The starting design is a nanobody modelled against a mostly helical face of phosphoribosyl-ATP pyrophosphatase from Metallosphaera sedula.

Target sequence: MTDVLEELSGIIAQRLREMPEGSYTASLAKKGKGYVARKVGEEAVEVVVASLSEGRERVVSETADLIYHLLVLLAMEGISLDEVRDELRRRMK

Starting nanobody: QLQLVESGGGLVQAGGSMRLSCAASRNIRPPLMGWHRQAPGKQRELVAKIDKYDADYADSVKGRFTISRDNTKNTVYLQMNSLKVEDTAVYYCAADTIFSKFAYWGQGTQVTVSS

Folding the sequences together gives this model.
């Protein structure tokens, strides 16, 4: 079973390559890396707000939004999800 | 599978107003929803789009059209004011869930602006 983050990373890579009409990922790429980095920061704040004042469902939802934008940023940097996994594993030793 | 249903199109006189609606079949709050249009003999073009953060508009409709989204529903609206004959087109609702390879498109609604 393929991990959902790997599946999503694959979809993101394809959309950045093909830039299809109507794609949110493609629209982020057109706005640029700085714009996407700002959205990562905004989503991190939304997770905090959800945790402190909204509830479990909102925390899950905003965390998913944060993860998605992080994956877009990584893809735009040419960094694979495996590089992040390898770094985390290194720190666990 | 997400289904999109447009409503509100029809015939309107130049200078008039019209409001389009698009309802999504599932409450999954697609990250991006928007409106595109295709006039006869032309390529489909973006009219307006809205995500969690911002609304964006084609230059040709800025100041005249307003996109909005009901925060509690999977419904997006396009308020069209000061309509011109060149706004005549089939208007398509689009939504992107970011989890599929393709965006979802409605069947389209005709907007005809007569002089």
């Amino acid at each position: 079973m393929t991990d959902v983050l790997e599946e999503l990373s694959g979809i993101i890579a394809q959309r950045l390559r093909e830039m299809p009409e109507g794609s949110y990922t493609a629209s982020l790429a057109k706005k640029g890396k700085g714009y996407v980095a700002r959205k990562v920061g905004e989503e991190a704040v939304e997770v905090v707000v959800a945790s402190l004042s909204e509830g479990r469902e909102r925390v899950v939802s905003e965390t998913a939004d944060l993860i998605y934008h992080l994956l877009v940023l990584l893809a735009m940097e040419g960094i694979s999800l495996d590089e992040v996994r390898d770094e985390l594993r290194r720190r666990m030793k | 599978q997400l289904q999109l249903v447009e409503s509100g199109g029809g015939l309107v006189q130049a200078g008039g107003s019209m409001r389009l609606s698009c309802a999504a079949s599932r409450n999954i709050r697609p990250p991006l929803m928007g409106w595109h249009r295709q006039a006869p003999g032309k390529q489909r073009e973006l009219v307006a789009k809205i995500d969690k953060y911002d609304a964006d508009y084609a230059d040709s409709v800025k100041g005249r059209f307003t996109i909005s989204r009901d925060n509690t529903k999977n419904t997006v609206y396009l308020q069209m004011n000061s309509l011109k004959v060149e706004d005549t087109a089939v208007y398509y609702c689009a939504a992107d869930t970011i989890f599929s390879k393709f965006a979802y498109w409605g069947q389209g609604t005709q907007v005809t602006v007569s002089s």

Numbering runs sequentially along each chain, and residues belong to the nanobody unless marked as the target's. All three binding loops, the CDRs, gather around target Tyr24. CDR2 also faces a charged patch that includes target Lys39 and Glu43, while CDR3 and the framework meet the target loop from Glu21 to Ser23. Whether each change helps or harms binding is a computational prediction, as are the structures, and none of it has been checked by measurement. Each mutant is made from and compared with the working design, the best so far.

The first swap is P31F in CDR1, where proline rests against target Tyr24. Predicted binding is greatly reduced. The mutant has no reliable pose, but a phenyl ring may crowd the tyrosine, and the loop may miss proline's rigidity.

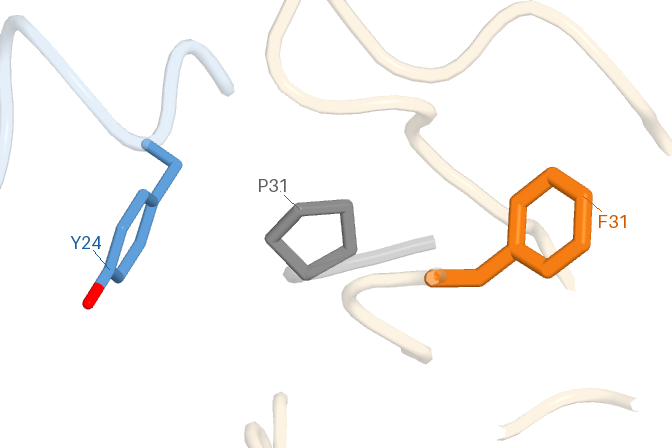
P31F beside target Tyr24, with the old side chain gray, the new one orange and target residues blue. Here and below, any dashes link polar atoms that lie close in one sampled model; the text goes by what most predictions agree on, which may be fewer bonds.

D51E and D96G come together. Asp51 in CDR2 touches target Tyr24, while Asp96 in CDR3 forms a salt bridge with target Arg15, contacts target Ser23 and hydrogen-bonds to the target's Tyr24 backbone. This is a much poorer predicted binder, with no dependable placement. Glycine cannot replace those side-chain bonds, although the longer glutamate could also contribute.

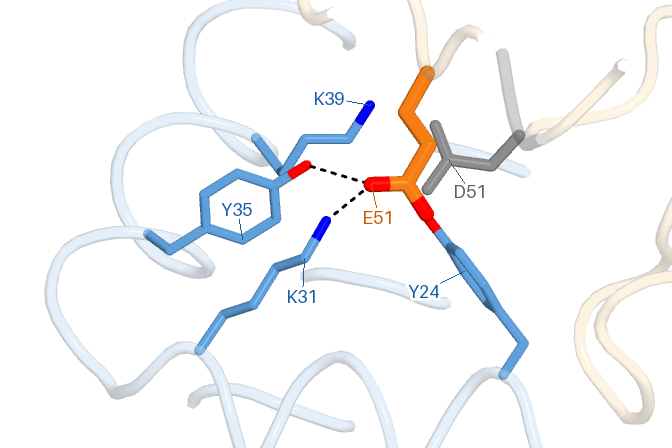
D51E among target Tyr24, Lys31, Tyr35 and Lys39.

D56Y replaces a CDR2 aspartate that pairs with target Lys31. The swap is predicted to weaken binding. Its new contacts are uncertain, but a neutral ring presumably gives up the attraction to the lysine.

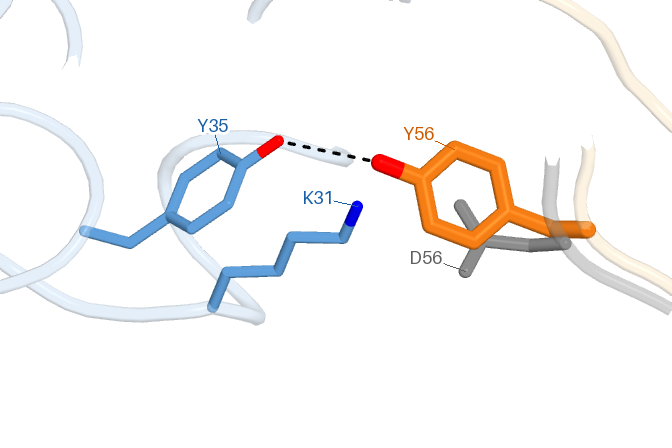
D56Y near target Lys31 and Tyr35.

K52M changes the CDR2 lysine that makes salt bridges with target Glu43, Glu62 and Asp65. The mutant is expected to be a weaker binder and cannot be placed reliably. Methionine has similar reach but no charge, probably leaving this acidic cluster without a partner.

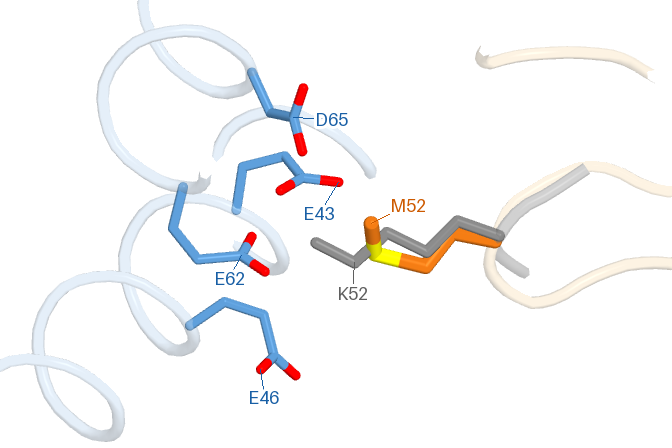
K52M with target Glu43, Glu46, Glu62 and Asp65.

In CDR3, K101P alters a lysine that only grazes target Gln14 and Arg15. Predicted binding is essentially unchanged, and the swap is not kept. Proline brushes the same residues, suggesting that this side chain contributes little.

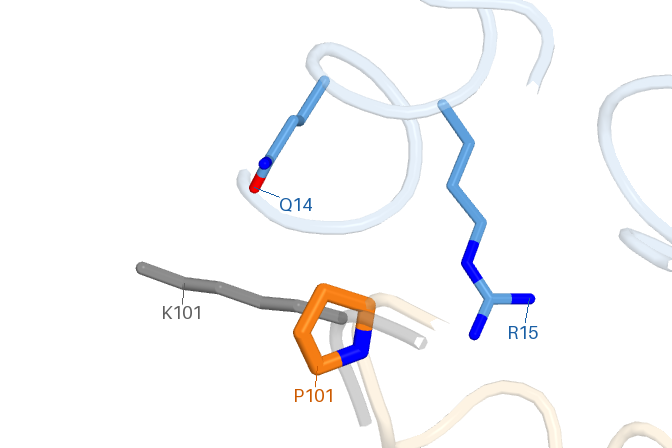
K101P beside target Gln14 and Arg15.

The next mutant combines L32N and S100F. Leu32 in CDR1 leans on target Tyr24, and the backbone of Ser100 in CDR3 hydrogen-bonds to target Arg15. Predicted binding is sharply reduced, and no trustworthy pose emerges. Polar asparagine may cover the ring poorly, or phenylalanine may displace CDR3; the effects cannot be separated.

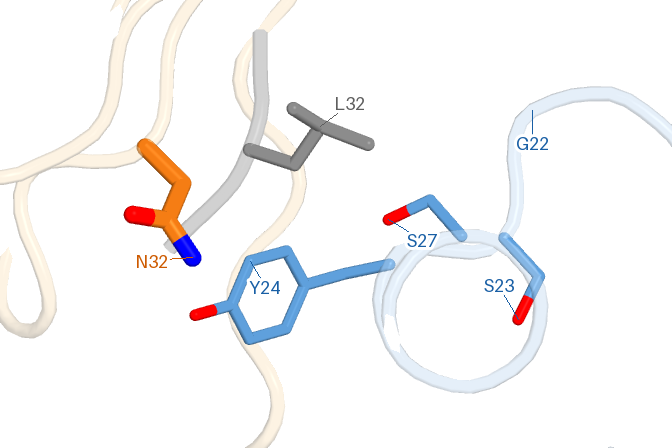
L32N with target Gly22, Ser23, Tyr24 and Ser27.

D54L exchanges a CDR2 aspartate that hydrogen-bonds to target Tyr35 and pairs with target Lys39. The result is a poorer predicted binder. Its geometry is unresolved, but leucine can make neither polar interaction, which is the likely cost.

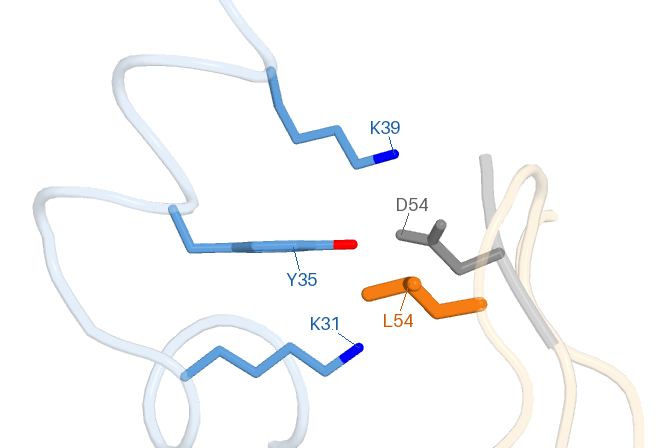
D54L near target Lys31, Tyr35 and Lys39.

F102W enlarges a CDR3 ring that lightly touches target Arg15. This is predicted to weaken binding greatly, and it leaves the pose uncertain. So faint a contact does not explain the drop; perhaps phenylalanine supports the loop's shape in a way tryptophan cannot.

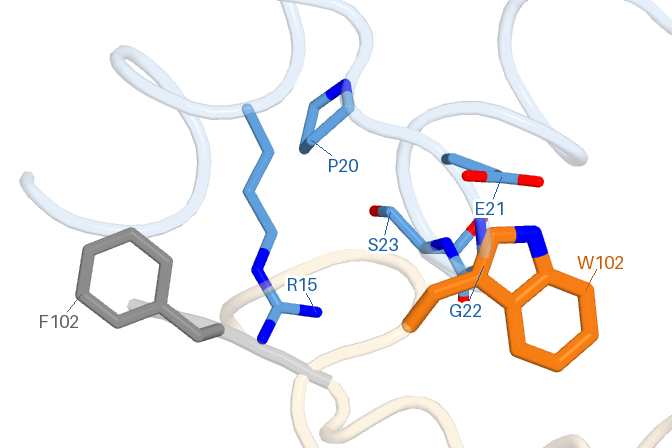
F102W laid onto the earlier design's pose, with target Arg15 and Pro20 through Ser23.

Y53F removes the hydroxyl from a CDR2 tyrosine that lies against target Lys39, Glu43 and His69 and hydrogen-bonds to that glutamate. Predicted binding is about the same, so tyrosine stays. Phenylalanine contacts target Lys39, Glu42 and Glu43, and Asp51 gains a salt bridge to target Lys39. The hydroxyl seems dispensable, or the new contacts offset its loss.

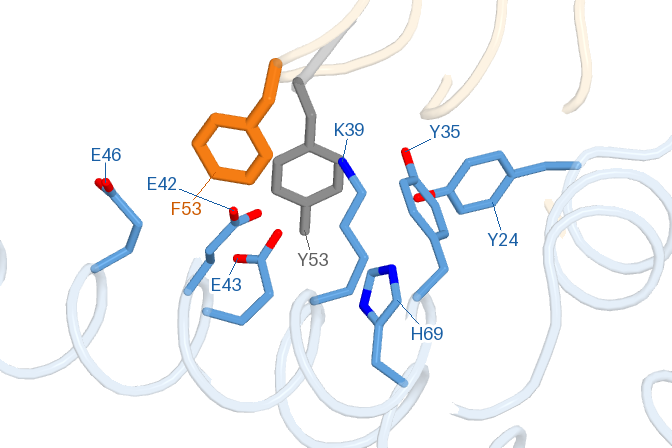
Y53F among target Lys39, Glu42, Glu43 and His69.

P31L with F102Y changes both the proline on target Tyr24 and the phenylalanine skimming target Arg15. The mutant is expected to be a weaker binder, and its contacts cannot be assigned. Either swap might disturb a loop, consistent with the earlier single swaps at these positions.

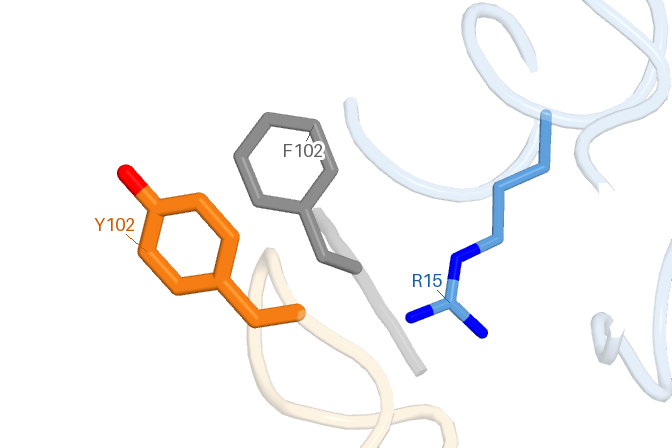
F102Y beside target Arg15.

D54P and D96G replace the aspartate that engages target Tyr35 and Lys39 and the one that engages target Arg15, Ser23 and Tyr24. Predicted binding is greatly reduced, with no credible pose. Losing both carboxylates is a plausible cause, though proline and glycine also change backbone flexibility.

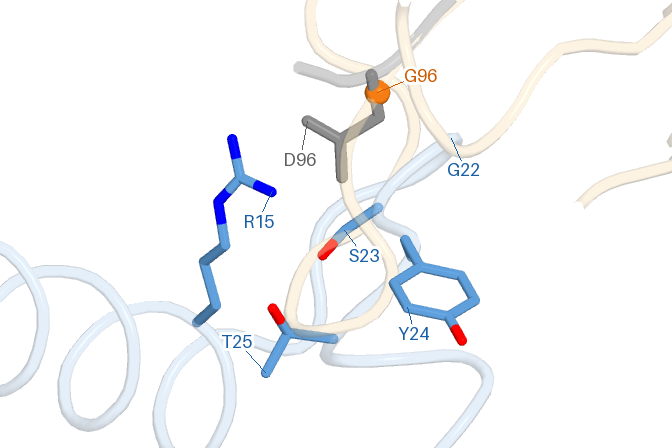
D96G laid onto the earlier design's pose, with target Arg15 and Gly22 through Thr25.

R29A shortens a CDR1 arginine that sits near the similarly charged target Arg58. Predicted binding is effectively unchanged, and the start remains the working design. Alanine makes no lasting target contact, so relieving the repulsion is apparently not enough by itself.

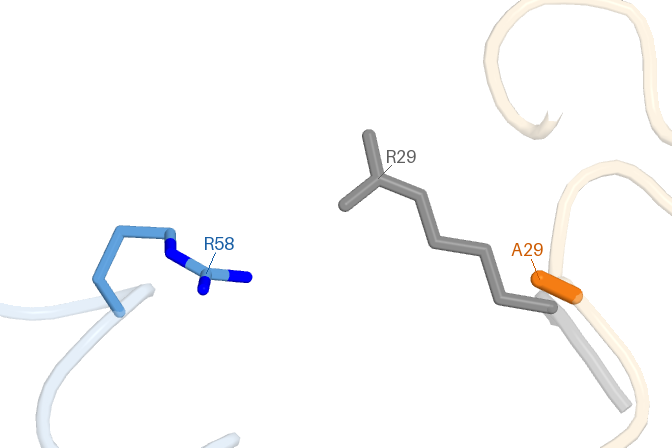
R29A near target Arg58.

L32Y is paired with K49H. Leu32 sits on target Tyr24, while Lys49 in CDR2 just reaches target Ser27. Predicted binding is improved, and both swaps enter the working design. Tyr32 contacts target Tyr24 and Ser27, and His49 hydrogen-bonds to target Lys31. Salt bridges form from Asp51 to target Lys39 and from Asp54 to target Arg38, although Asp54 also nears the negative target Glu42. Pro31 leaves target Tyr24, Tyr53 leaves target Lys39, and His36 loses its hydrogen bond to target Glu21. Broader aromatic packing and less positive charge beside the target's lysines could both help, so neither swap alone gets the credit.

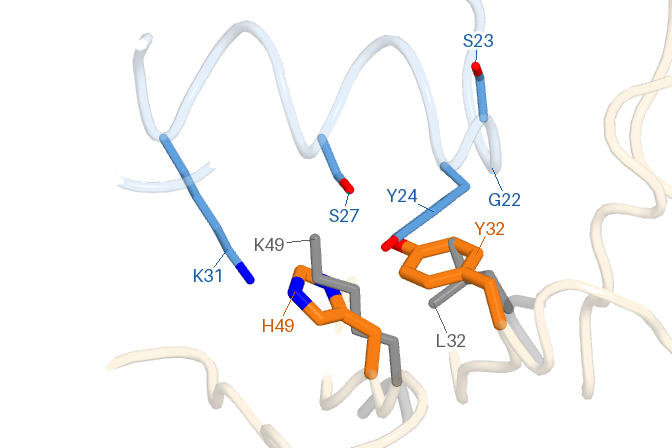
L32Y and K49H with target Tyr24, Ser27 and Lys31.

On this background come D56S and D96E. Asp56 now only brushes target Lys31, whereas Asp96 still bonds to target Arg15 and the target's Tyr24 backbone. The mutant is a far poorer predicted binder with no settled pose. Glutamate keeps the charge but may be too long for the backbone hydrogen bond, and losing the charge at position 56 may add to the cost.

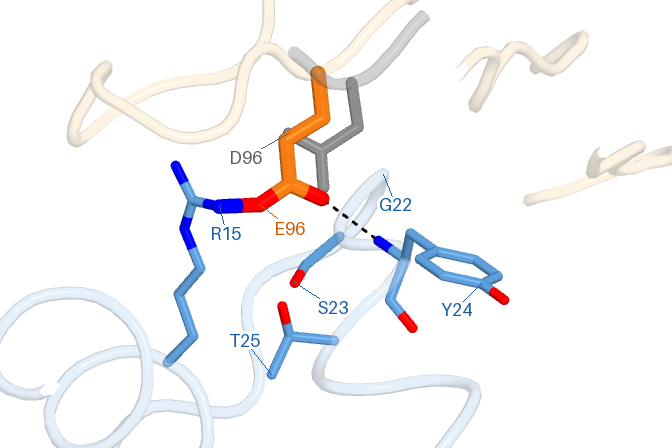
D96E with target Arg15 and Gly22 through Thr25.

D56N alone turns the aspartate grazing target Lys31 into a neutral amide. Predicted binding is reduced. Asn56 hydrogen-bonds to that lysine, but His49 loses its own bond to it. As with D56Y, the negative charge probably matters, since electrostatic attraction can act without close contact.

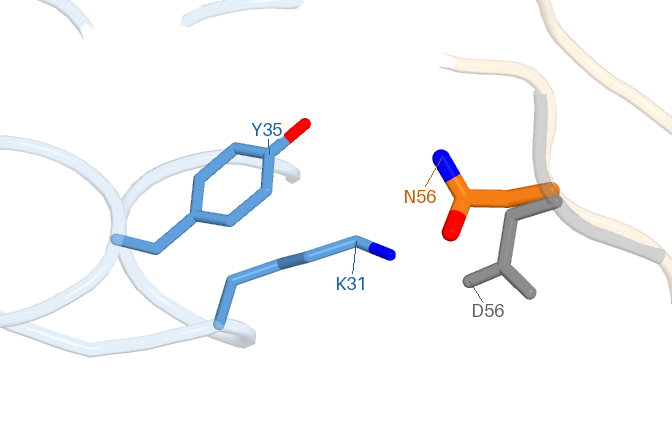
D56N near target Lys31 and Tyr35.

R29E accompanies D96Y. In the working design, Arg29 hydrogen-bonds to target Ser61 near target Arg58, and Asp96 engages target Arg15, Ser23 and Tyr24. The pair is predicted to weaken binding greatly. Glu29 keeps the hydrogen bond but approaches the negative target Asp65, while Tyr96 trades the aspartate's interactions for contact with target Gly22. Phe99 gains target Ile11, but Arg44 loses its salt bridge to target Glu21, His49 its bond to target Lys31, and Ile98 its packing against target Tyr24. The bulky tyrosine may shift the interface, although Glu29 could share the blame.

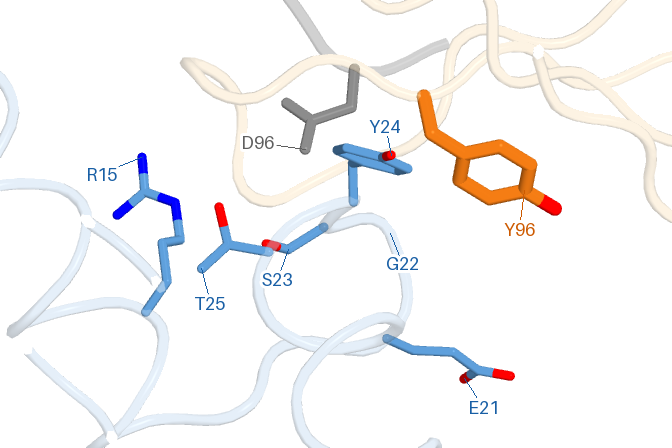
D96Y with target Arg15 and Glu21 through Thr25.

R29H changes that same arginine, bonded to target Ser61 and close to target Arg58. This mutant is a better predicted binder and becomes the working design. His29 only skims target Ser61 and Asp65. Pro30 gains contact with target His69, and Lys52 settles against target Glu46 while losing its salt bridge to target Asp65. Alanine also removed the charge, without benefit in the starting design, so the gain may come from how histidine lets its neighbours settle. Its own contacts do not explain it.

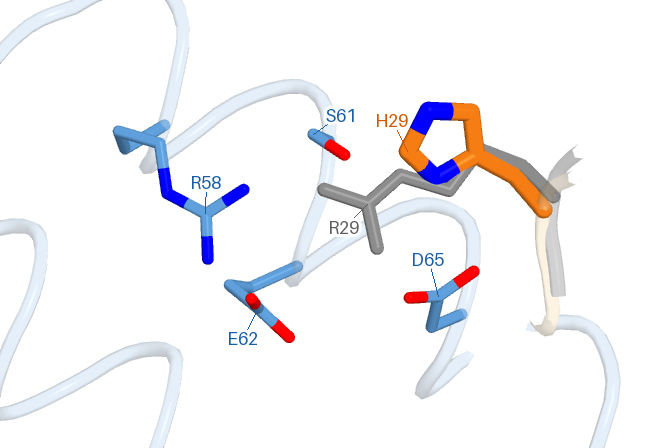
R29H with target Arg58, Ser61, Glu62 and Asp65.

The best design overall carries R29H, L32Y and K49H. It is expected to be a much stronger binder than the start, and its interface is modelled with moderate confidence.

Final nanobody: QLQLVESGGGLVQAGGSMRLSCAASRNIHPPYMGWHRQAPGKQRELVAHIDKYDADYADSVKGRFTISRDNTKNTVYLQMNSLKVEDTAVYYCAADTIFSKFAYWGQGTQVTVSS

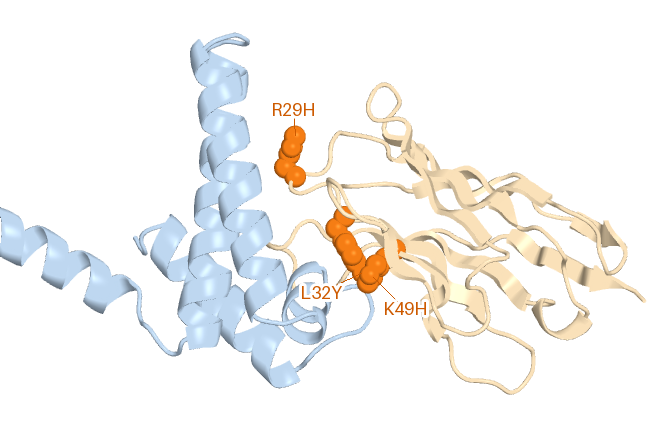
The whole final complex, with the target pale blue, the nanobody pale orange and the side chains changed from the start as orange spheres.

Against this target, the predictions favor surrounding target Tyr24 with close packing, here from Pro30, Tyr32, Asp51 and Ile98. They favor a short aspartate at position 96, hydrogen-bonded to the target's Tyr24 backbone, although its salt bridge to target Arg15 is not evident in the final model. Every mutant replacing it fares far worse, but each also carries another swap. Phe99 on target Leu8, and Arg44 and Trp105 at target Glu21, extend the interface but are untested.

In CDR2, the predictions favor complementary charges: Lys52 toward target Glu43 and Glu62, Asp51 and Asp54 toward the target's Arg38 and Lys39 patch, and Asp56 near target Lys31. Tyr32 and His49 are favored as a pair, and histidine is preferred to arginine at position 29. Position 53 tolerates phenylalanine and position 101 tolerates proline. The changes to avoid are removing the charge at positions 52, 54 or 56, replacing Asp96, and putting larger side chains in place of Pro31 or Phe102.